Engineer: The target is a DUF5071 domain-containing protein from Lachnospiraceae.

Target sequence: MTVDIDTLYEMLDEEQPIEIQEAALREARKIKSLSVLMQPVEYKLSWKNCAKVICEKNDEELNNYTYEMLEWLQDLNWPGAFLIMERLEKMDPQLLVHAFIYKVK

Starting minibinder sequence: MKKRRFRRYYGMAKFILEVIKKLPDEVVDDDFIEALEIIIEEVEEWLEDDEVSEDDKEEAKEFLESAKELLKEMQ

Here is the predicted structure of the unmutated complex.
């Protein structure tokens, strides 16, 4: 049985003991649908660890999530925002511009 | 709700502007210019919103200056 997603978010909380966070990161790395890691509603303290998992993925895995990653930059004080920004800076600039245009329009 | 959508994309626009300043001109096209013009209009409306803090308005003015300068260079 997979870990309940709300329990996983609680374990990903950056204020949890490091052993708990590390176990949660191992489970989060198994998630194939990355949308569940994109700023989970009501679990803001999990966002930094969610961002760490997202940033480990390659460009092909992140290609369809660029819109959601750019959304994280609304407030650079948000947990994980700098990690996401640094990851996006390594991606194809044309992909970033396309995602921006799509979100605006 | 345009204001909600705008706040969601303002940081994105600032990041994209900084990325483009560091990249080859060929990344920028007419669709990007149109999107940037939309954001500029929204930010100008935002400057007239009394609920926006003075710090946010000052940051927005800096964004507008940079964005309009970029548009001039592309046209």
């Amino acid at each position: 049985m997979t870990v309940d997603i709300d329990t996983l978010y609680e374990m990903l909380d950056e204020e949890q003991p490091i052993e708990i966070q590390e176990a949660a990161l191992r489970e989060a790395r198994k998630i194939k649908s990355l949308s569940v890691l994109m700023q989970p509603v009501e679990y803001k303290l999990s966002w930094k660890n969610c961002a760490k998992v997202i940033c480990e993925k390659n460009d092909e895995e992140l290609n369809n999530y660029t819109y959601e990653m750019l959304e994280w930059l609304q407030d650079l004080n948000w947990p994980g925002a700098f990690l996401i920004m640094e990851r996006l800076e390594k991606m194809d600039p044309q992909l970033l511009v396309h995602a921006f245009i799509y979100k605006v329009k | 709700m345009k204001k909600r959508r705008f706040r969601r994309y303002y940081g994105m626009a600032k990041f994209i502007l900084e990325v483009i300043k560091k990249l080859p001109d060929e990344v920028v096209d007419d669709d990007f210019i149109e999107a940037l013009e939309i954001i500029i209009e929204e930010v100008e409306e935002w400057l007239e919103d009394d609920e926006v803090s003075e710090d946010d308005k000052e940051e927005a003015k800096e964004f507008l200056e940079s964005a309009k300068e970029l548009l001039k260079e592309m046209q």

Analyst: Every structure here, and every gain, loss or lack of change in binding, is computed rather than measured.

Engineer: In the binder's first helix, Arg5 hydrogen-bonds to the backbone of target Val104, Phe15 sits among target Leu70, Leu73, Met85, Leu88 and Glu89, and Ile16 touches target Leu96 and Phe100. What is the expected affinity change for R5S+F15I+I16L?

Analyst: A predicted decrease, so the starting design remains the baseline. The mutant has no reliable bound arrangement from which to read contacts. Losing the aromatic ring may leave a hydrophobic patch underfilled, but the replacements cannot be judged separately.

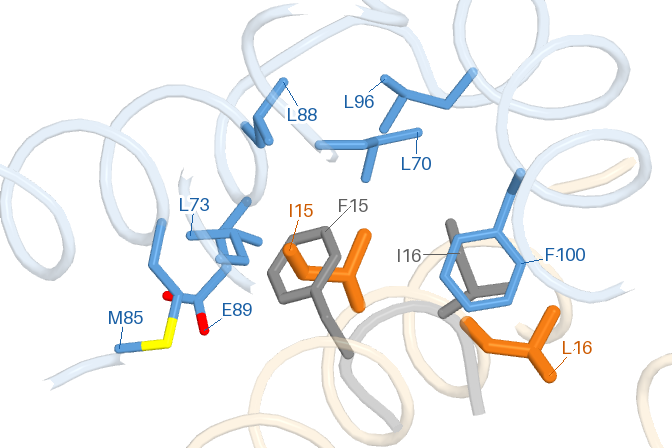
Binder F15I+I16L beside target Leu70, Leu73, Met85, Leu96 and Phe100, with old side chains gray, new ones orange and target residues blue. Throughout, dashed lines are the polar contacts of just the one model drawn; some don't hold up in repeat predictions, and the text doesn't count them.

Engineer: Binder Met12, in the same helix, lies against target Leu70, Phe100 and Lys103. How would M12Y change the interaction?

Analyst: It likely wouldn't, by the predictions, and the baseline stays. Tyrosine keeps those neighbors and adds a hydrogen bond to target Glu71, which may only repay the cost of pulling both groups away from water.

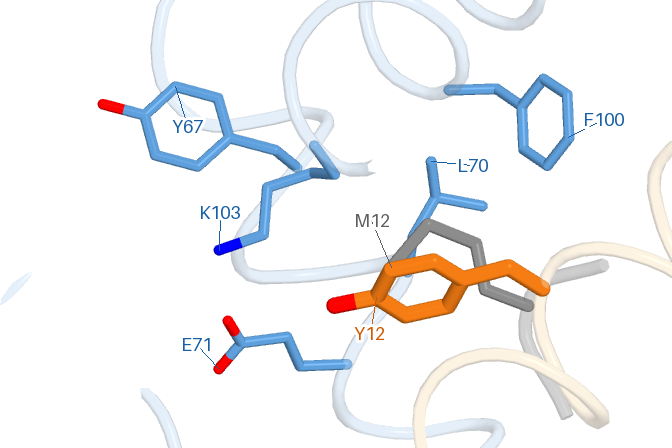
Binder M12Y with target Tyr67, Leu70, Glu71, Phe100 and Lys103.

Engineer: I16V shortens the binder side chain touching target Leu96 and Phe100. Does this mutant retain, exceed or fall short of the baseline's binding?

Analyst: It is predicted to retain it, and is not adopted. Valine still reaches target Phe100 but loses Leu96, suggesting that this particular contact adds little.

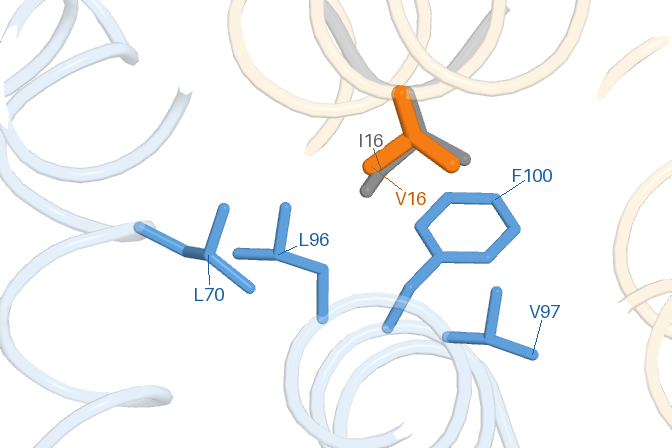
Binder I16V with target Leu70, Leu96, Val97 and Phe100.

Engineer: Ile38, in the binder's second helix, rests on target Val104. What affinity change is expected for I38L?

Analyst: A large predicted increase, making this the baseline. Leucine meets target Ile101 and Lys105 instead. Binder Tyr9, Ile16 and Val19 gain contacts with target Phe100, Val97 and Pro93 respectively, while some others disappear. Moving the side chain's branch point outward may let the whole binder settle differently.

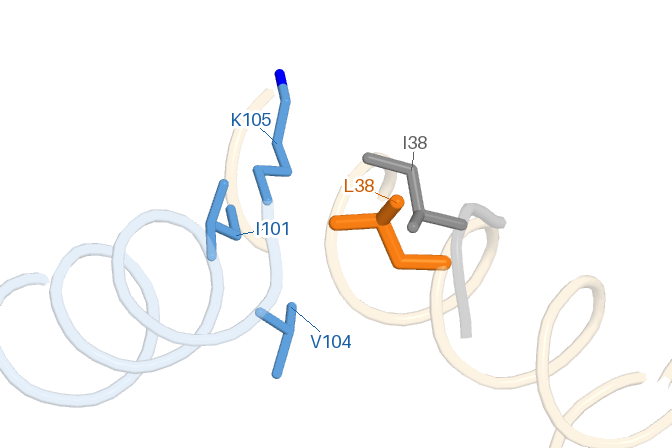
Binder I38L near target Ile101, Val104 and Lys105, with the old binder laid onto the new pose.

Engineer: Binder Ala35, a turn away, touches target Ile101. What would A35G do to the interaction?

Analyst: It would weaken it greatly in the model, so alanine stays. Glycine only grazes target Val97 and Ile101. Removing the methyl group probably costs both close packing and helix stability.

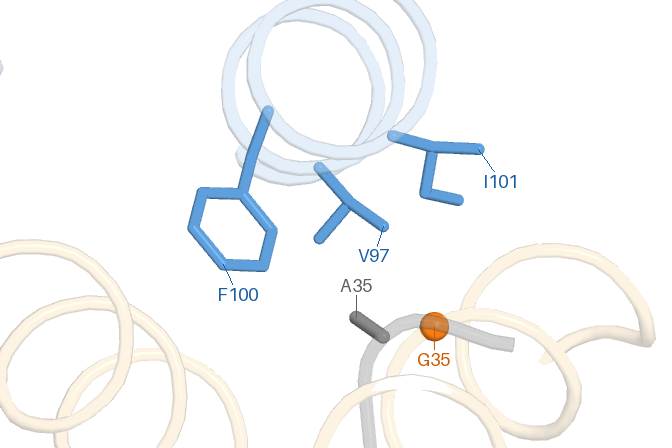
Binder A35G with target Val97, Phe100 and Ile101.

Engineer: Binder Phe15 now contacts target Leu70, Leu73, Met85, Leu88, Glu89 and Leu96. How does F15R compare with the baseline?

Analyst: Its predicted binding falls far short, with no dependable placement on the target, and phenylalanine is kept. Burying a charge among mostly hydrophobic side chains is probably too costly, even with target Glu89 nearby.

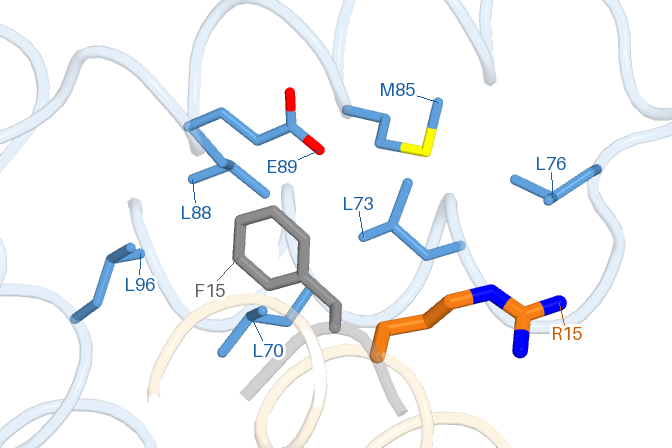
Binder F15R with target Leu70, Leu73, Met85, Leu88, Glu89 and Leu96.

Engineer: Binder Val19, in the first helix, touches target Pro93, and binder Leu38 touches target Ile101 and Lys105. Which way should affinity move with V19E+L38F?

Analyst: Down, by the predictions, so neither is kept. Glutamate lies against target Pro93 and Leu96, while phenylalanine shifts to target Val104. Either a charge on a nonpolar surface or the loss of leucine's fit could be responsible.

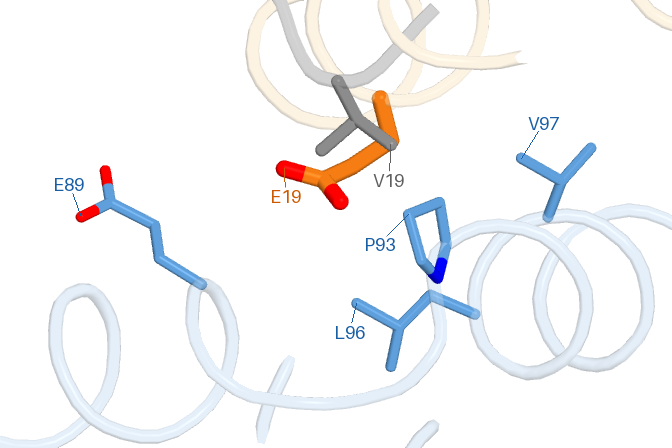
Binder V19E with target Glu89, Pro93, Leu96 and Val97.

Engineer: In the first helix, binder Gly11 just brushes target Leu73, and binder Met12 contacts target Leu70, Gln74 and Phe100. How would G11N+M12I affect the interaction?

Analyst: It is predicted to strengthen it, and both enter the baseline. Asparagine rests against target Gln74 and hydrogen-bonds to its backbone, while isoleucine keeps methionine's partners. The new bond is a plausible cause, though neither replacement appears alone. Elsewhere, binder Ile16 loses target Leu96 and Val97, and binder Glu34 loses its salt bridge to target Lys105.

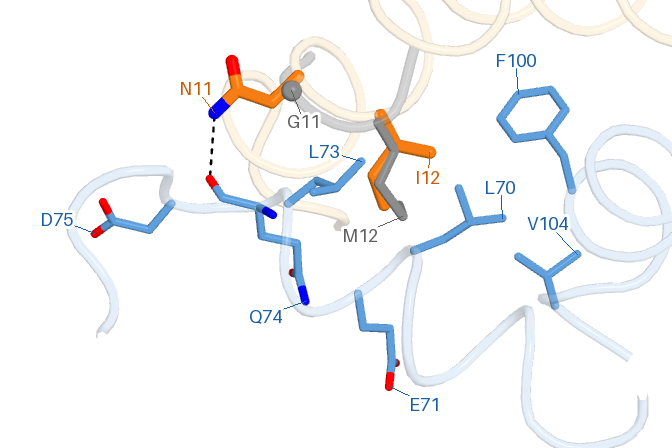
Binder G11N+M12I with target Leu70, Leu73, Gln74 and Phe100.

Engineer: Binder Arg4 and Asp55, in the first and third helices, make no lasting target contact. Does R4E+D55E match, exceed or trail the baseline?

Analyst: It matches it in computed binding and is set aside. Neither glutamate engages the target, which probably explains why even a charge reversal matters little.

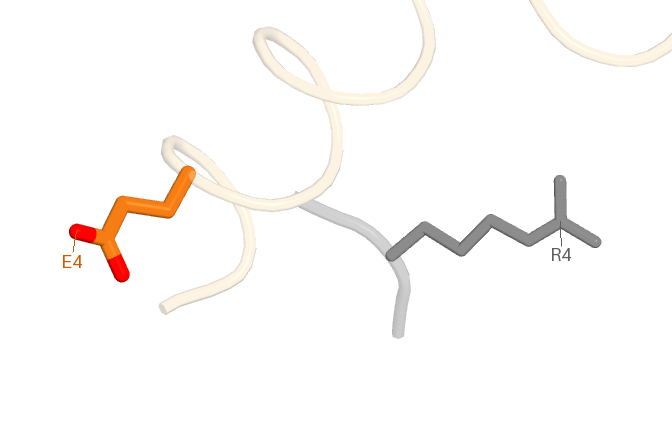
Binder R4E, with the old binder laid onto the new pose and no target residue close enough to draw.

Engineer: Binder Ile16 touches target Phe100, and Asp31, in the binder's second helix, skims target Val97 and Ile101. What is the expected affinity change for I16W+D31L?

Analyst: A large predicted decrease, so both are dropped. Tryptophan spans target Leu96, Val97 and Phe100, and leucine meets target Val97 and His98. However, binder Tyr9 loses target Phe100, and binder Ile12 loses target Leu70 and Gln74. The bulky ring may pry the first helix away, though its effect is not isolated.

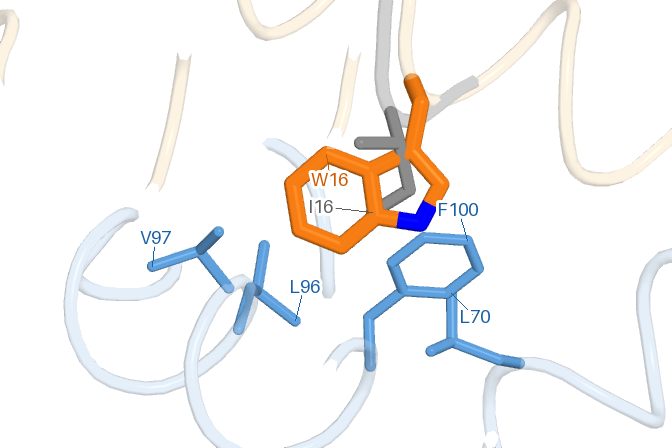
Binder I16W with target Leu70, Leu96, Val97 and Phe100.

Engineer: Binder Arg8, in the first helix, leans on target Gln74. How would R8E change the interaction?

Analyst: No real change is predicted, so arginine stays. Glutamate also leans on target Gln74, suggesting that this contact needs no particular charge.

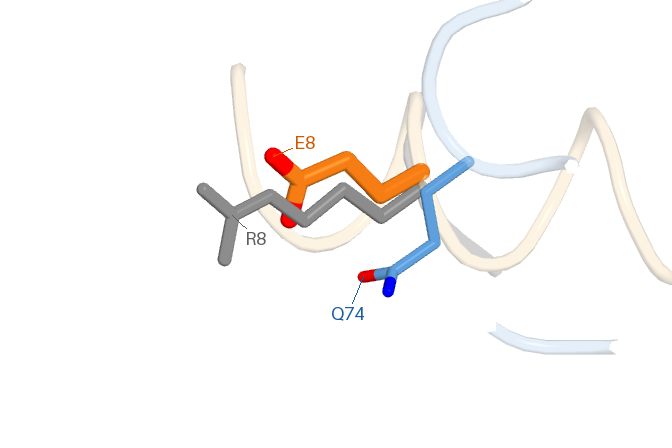
Binder R8E with target Gln74.

Engineer: Binder Glu34, in the second helix, rests on target Ile101. Does E34L retain, exceed or fall short of the baseline's binding?

Analyst: It exceeds it in the predictions and becomes the baseline. Leucine keeps target Ile101, and binder Ile20 gains target Val97. A hydrocarbon side chain probably suits the target's isoleucine better than a charged one that prefers water.

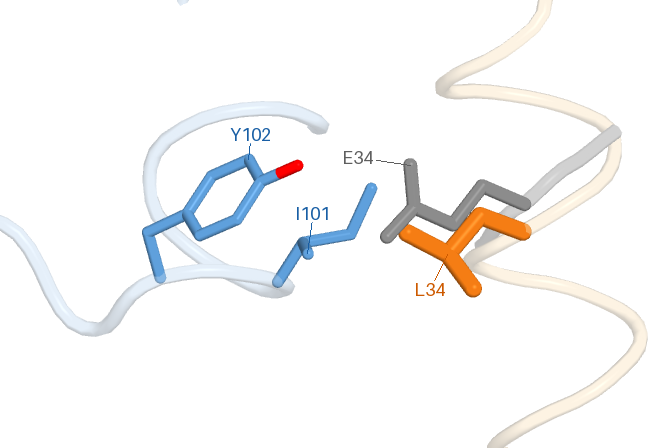
Binder E34L with target Ile101 and Tyr102.

Engineer: Farther along that helix, binder Ile39 contacts target Phe100. What affinity change is expected for I39L?

Analyst: A large computed decrease, and isoleucine is kept. Leucine still touches target Phe100, so the contacts don't explain the loss. The exact shape of the side chain may matter here.

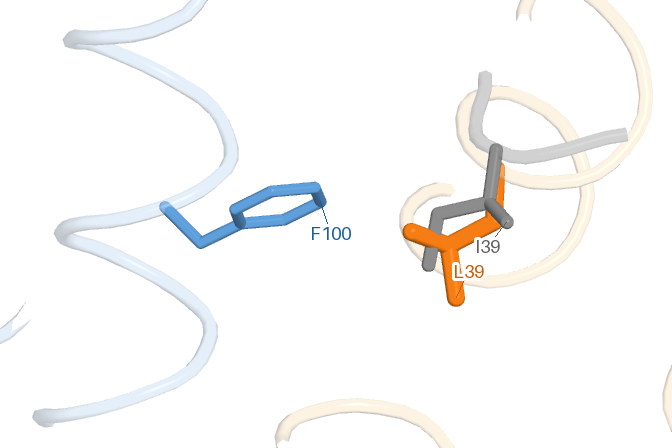
Binder I39L with target Phe100.

Engineer: Binder Asp31 now lies against target Ile101. What would D31V do to the interaction?

Analyst: It is predicted to leave it about the same, so aspartate stays. Valine meets target Val97 and His98 instead, while binder Ile20 loses target Val97. The gains and losses may cancel.

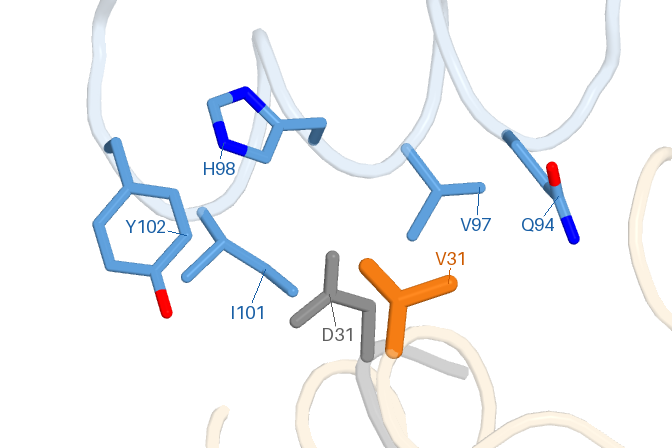
Binder D31V with target Gln94, Val97, His98, Ile101 and Tyr102.

Engineer: Its neighbor, binder Phe32, covers target Pro93, Gln94 and Val97. How does F32L compare with the baseline?

Analyst: Its modelled binding falls short, and the baseline holds. Leucine reaches only target Val97. Binder Ile16 regains target Leu96, but binder Ala35 loses target Phe100. The broad ring probably covers this stretch in a way the smaller side chain cannot.

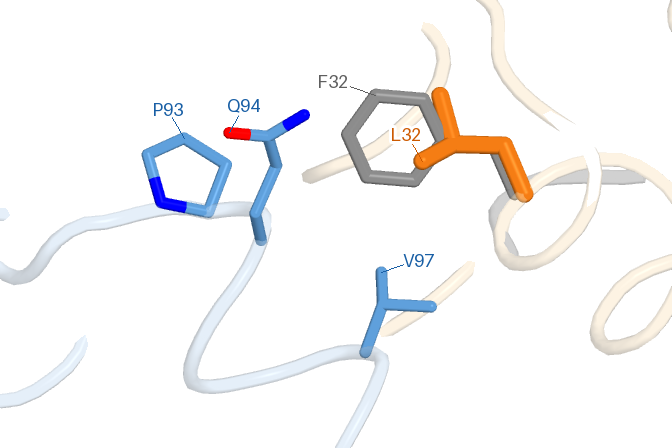
Binder F32L with target Pro93, Gln94 and Val97.

Engineer: Leu23, in the loop between the binder's first two helices, touches target Pro93. What is the expected affinity change for L23R?

Analyst: None to speak of is predicted, and it is not adopted. Arginine makes no persistent target contact, which suggests that leucine's contribution is small.

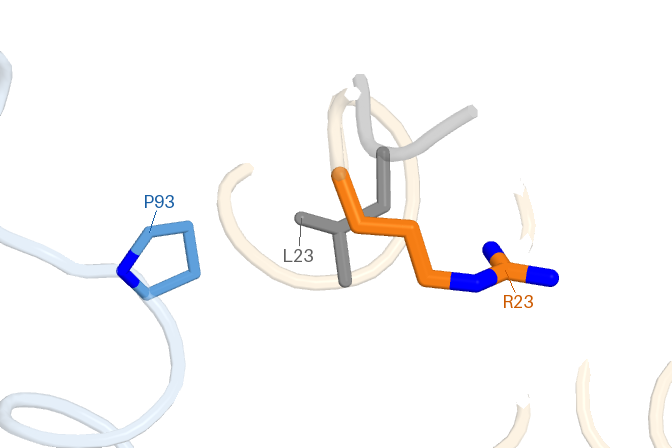
Binder L23R with target Pro93.

Engineer: Binder Arg8, Ile16 and Val19 contact target Gln74, Phe100 and Leu96 respectively. How would R8I+I16V+V19M affect the interaction?

Analyst: It is predicted to weaken it, so none is carried forward. Each position keeps its partner and methionine adds target Pro93, but binder Ile12 loses target Gln74 and binder Ile20 loses target Val97. I16V alone is neutral on the starting design, so the other replacements or the combination may be responsible, perhaps through crowding by the longer methionine.

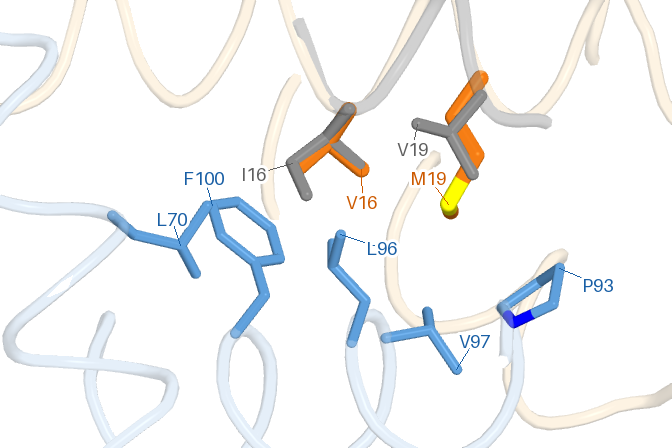
Binder I16V+V19M with target Leu70, Pro93, Leu96, Val97 and Phe100.

Engineer: I39W changes the binder's second-helix isoleucine that rests on target Phe100. Does it match, exceed or trail the baseline?

Analyst: It trails far behind in predicted binding, so isoleucine remains. Tryptophan reaches target Phe100 and Val104, but binder Tyr9 moves from target Phe100 to Lys103. Binder Ile12 loses target Gln74, and binder Asp29 loses its hydrogen bond to target Gln94. Together with I39L, this suggests that the position needs isoleucine's shape as well as its hydrophobicity.

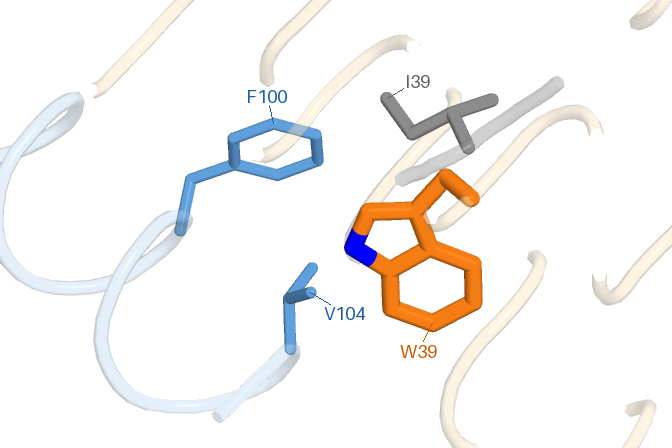
Binder I39W with target Phe100 and Val104.

Engineer: Binder Leu23 touches target Pro93, while binder Arg4 and the third helix's Glu62 have no regular target partner. What affinity change is expected for R4E+L23A+E62S?

Analyst: A predicted increase, and all three join the baseline. Alanine still touches target Pro93, and the other two form no lasting contact. Binder Val27 now rests on target Gln74's distant counterpart Gln94 and hydrogen-bonds to it through its own backbone, while the bond from binder Asp29 disappears. Binder Ile16 regains target Leu96, and binder Ala35 loses target Phe100. A smaller residue may let the loop sit closer, though no single replacement can be credited.

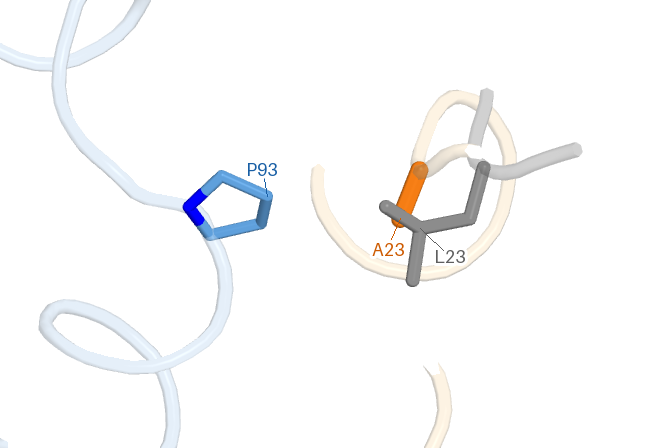
Binder L23A with target Pro93.

Engineer: Which design is best overall?

Analyst: The one carrying R4E+G11N+M12I+L23A+E34L+I38L+E62S. It is predicted to bind far better than the start, with a confidently modelled interface.

Final sequence: MKKERFRRYYNIAKFILEVIKKAPDEVVDDDFILALELIIEEVEEWLEDDEVSEDDKEEAKSFLESAKELLKEMQ

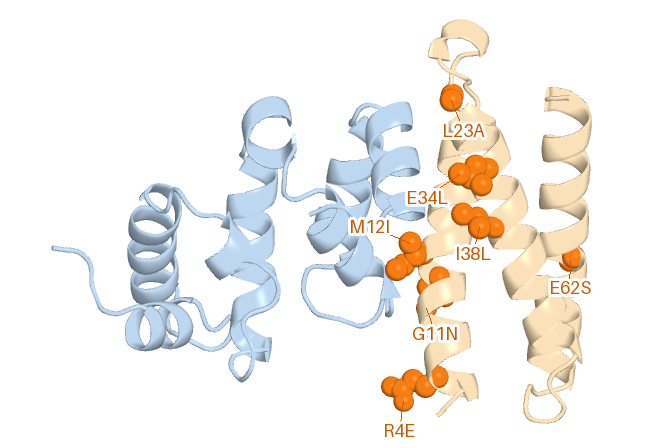
The whole final complex, with the target pale blue, the binder pale orange and side chains that differ from the start as orange spheres.

Engineer: What does this target want from a binder?

Analyst: The predictions favor a closely fitted hydrophobic face on two helices. On the binder's first helix, that means aromatic Phe15 among target Leu70, Leu73, Met85, Leu88 and Leu96, flanked by medium-sized nonpolar residues at 12, 16 and 19. At the edge, binder Asn11, favored together with Ile12, bonds to the backbone of target Gln74.

On the binder's second helix, they favor Phe32 across target Pro93, Gln94 and Val97, a cluster of Leu34, Ala35 and Leu38 around target Ile101, and Ile39 against target Phe100. Isomers are not interchangeable, since leucine is strongly preferred at 38 and isoleucine at 39. Binder positions 4, 8, 23 and 31 appear more tolerant, and a small residue at 23 may help the loop meet target Gln94.

The predictions argue against arginine at binder position 15, glycine at 35, leucine at 32 and tryptophan at 39. Less certainly, because they come with other replacements, they also disfavor tryptophan at 16, glutamate at 19 and phenylalanine at 38. Extra bulk is best avoided where its new contacts come at the expense of those along the rest of the interface.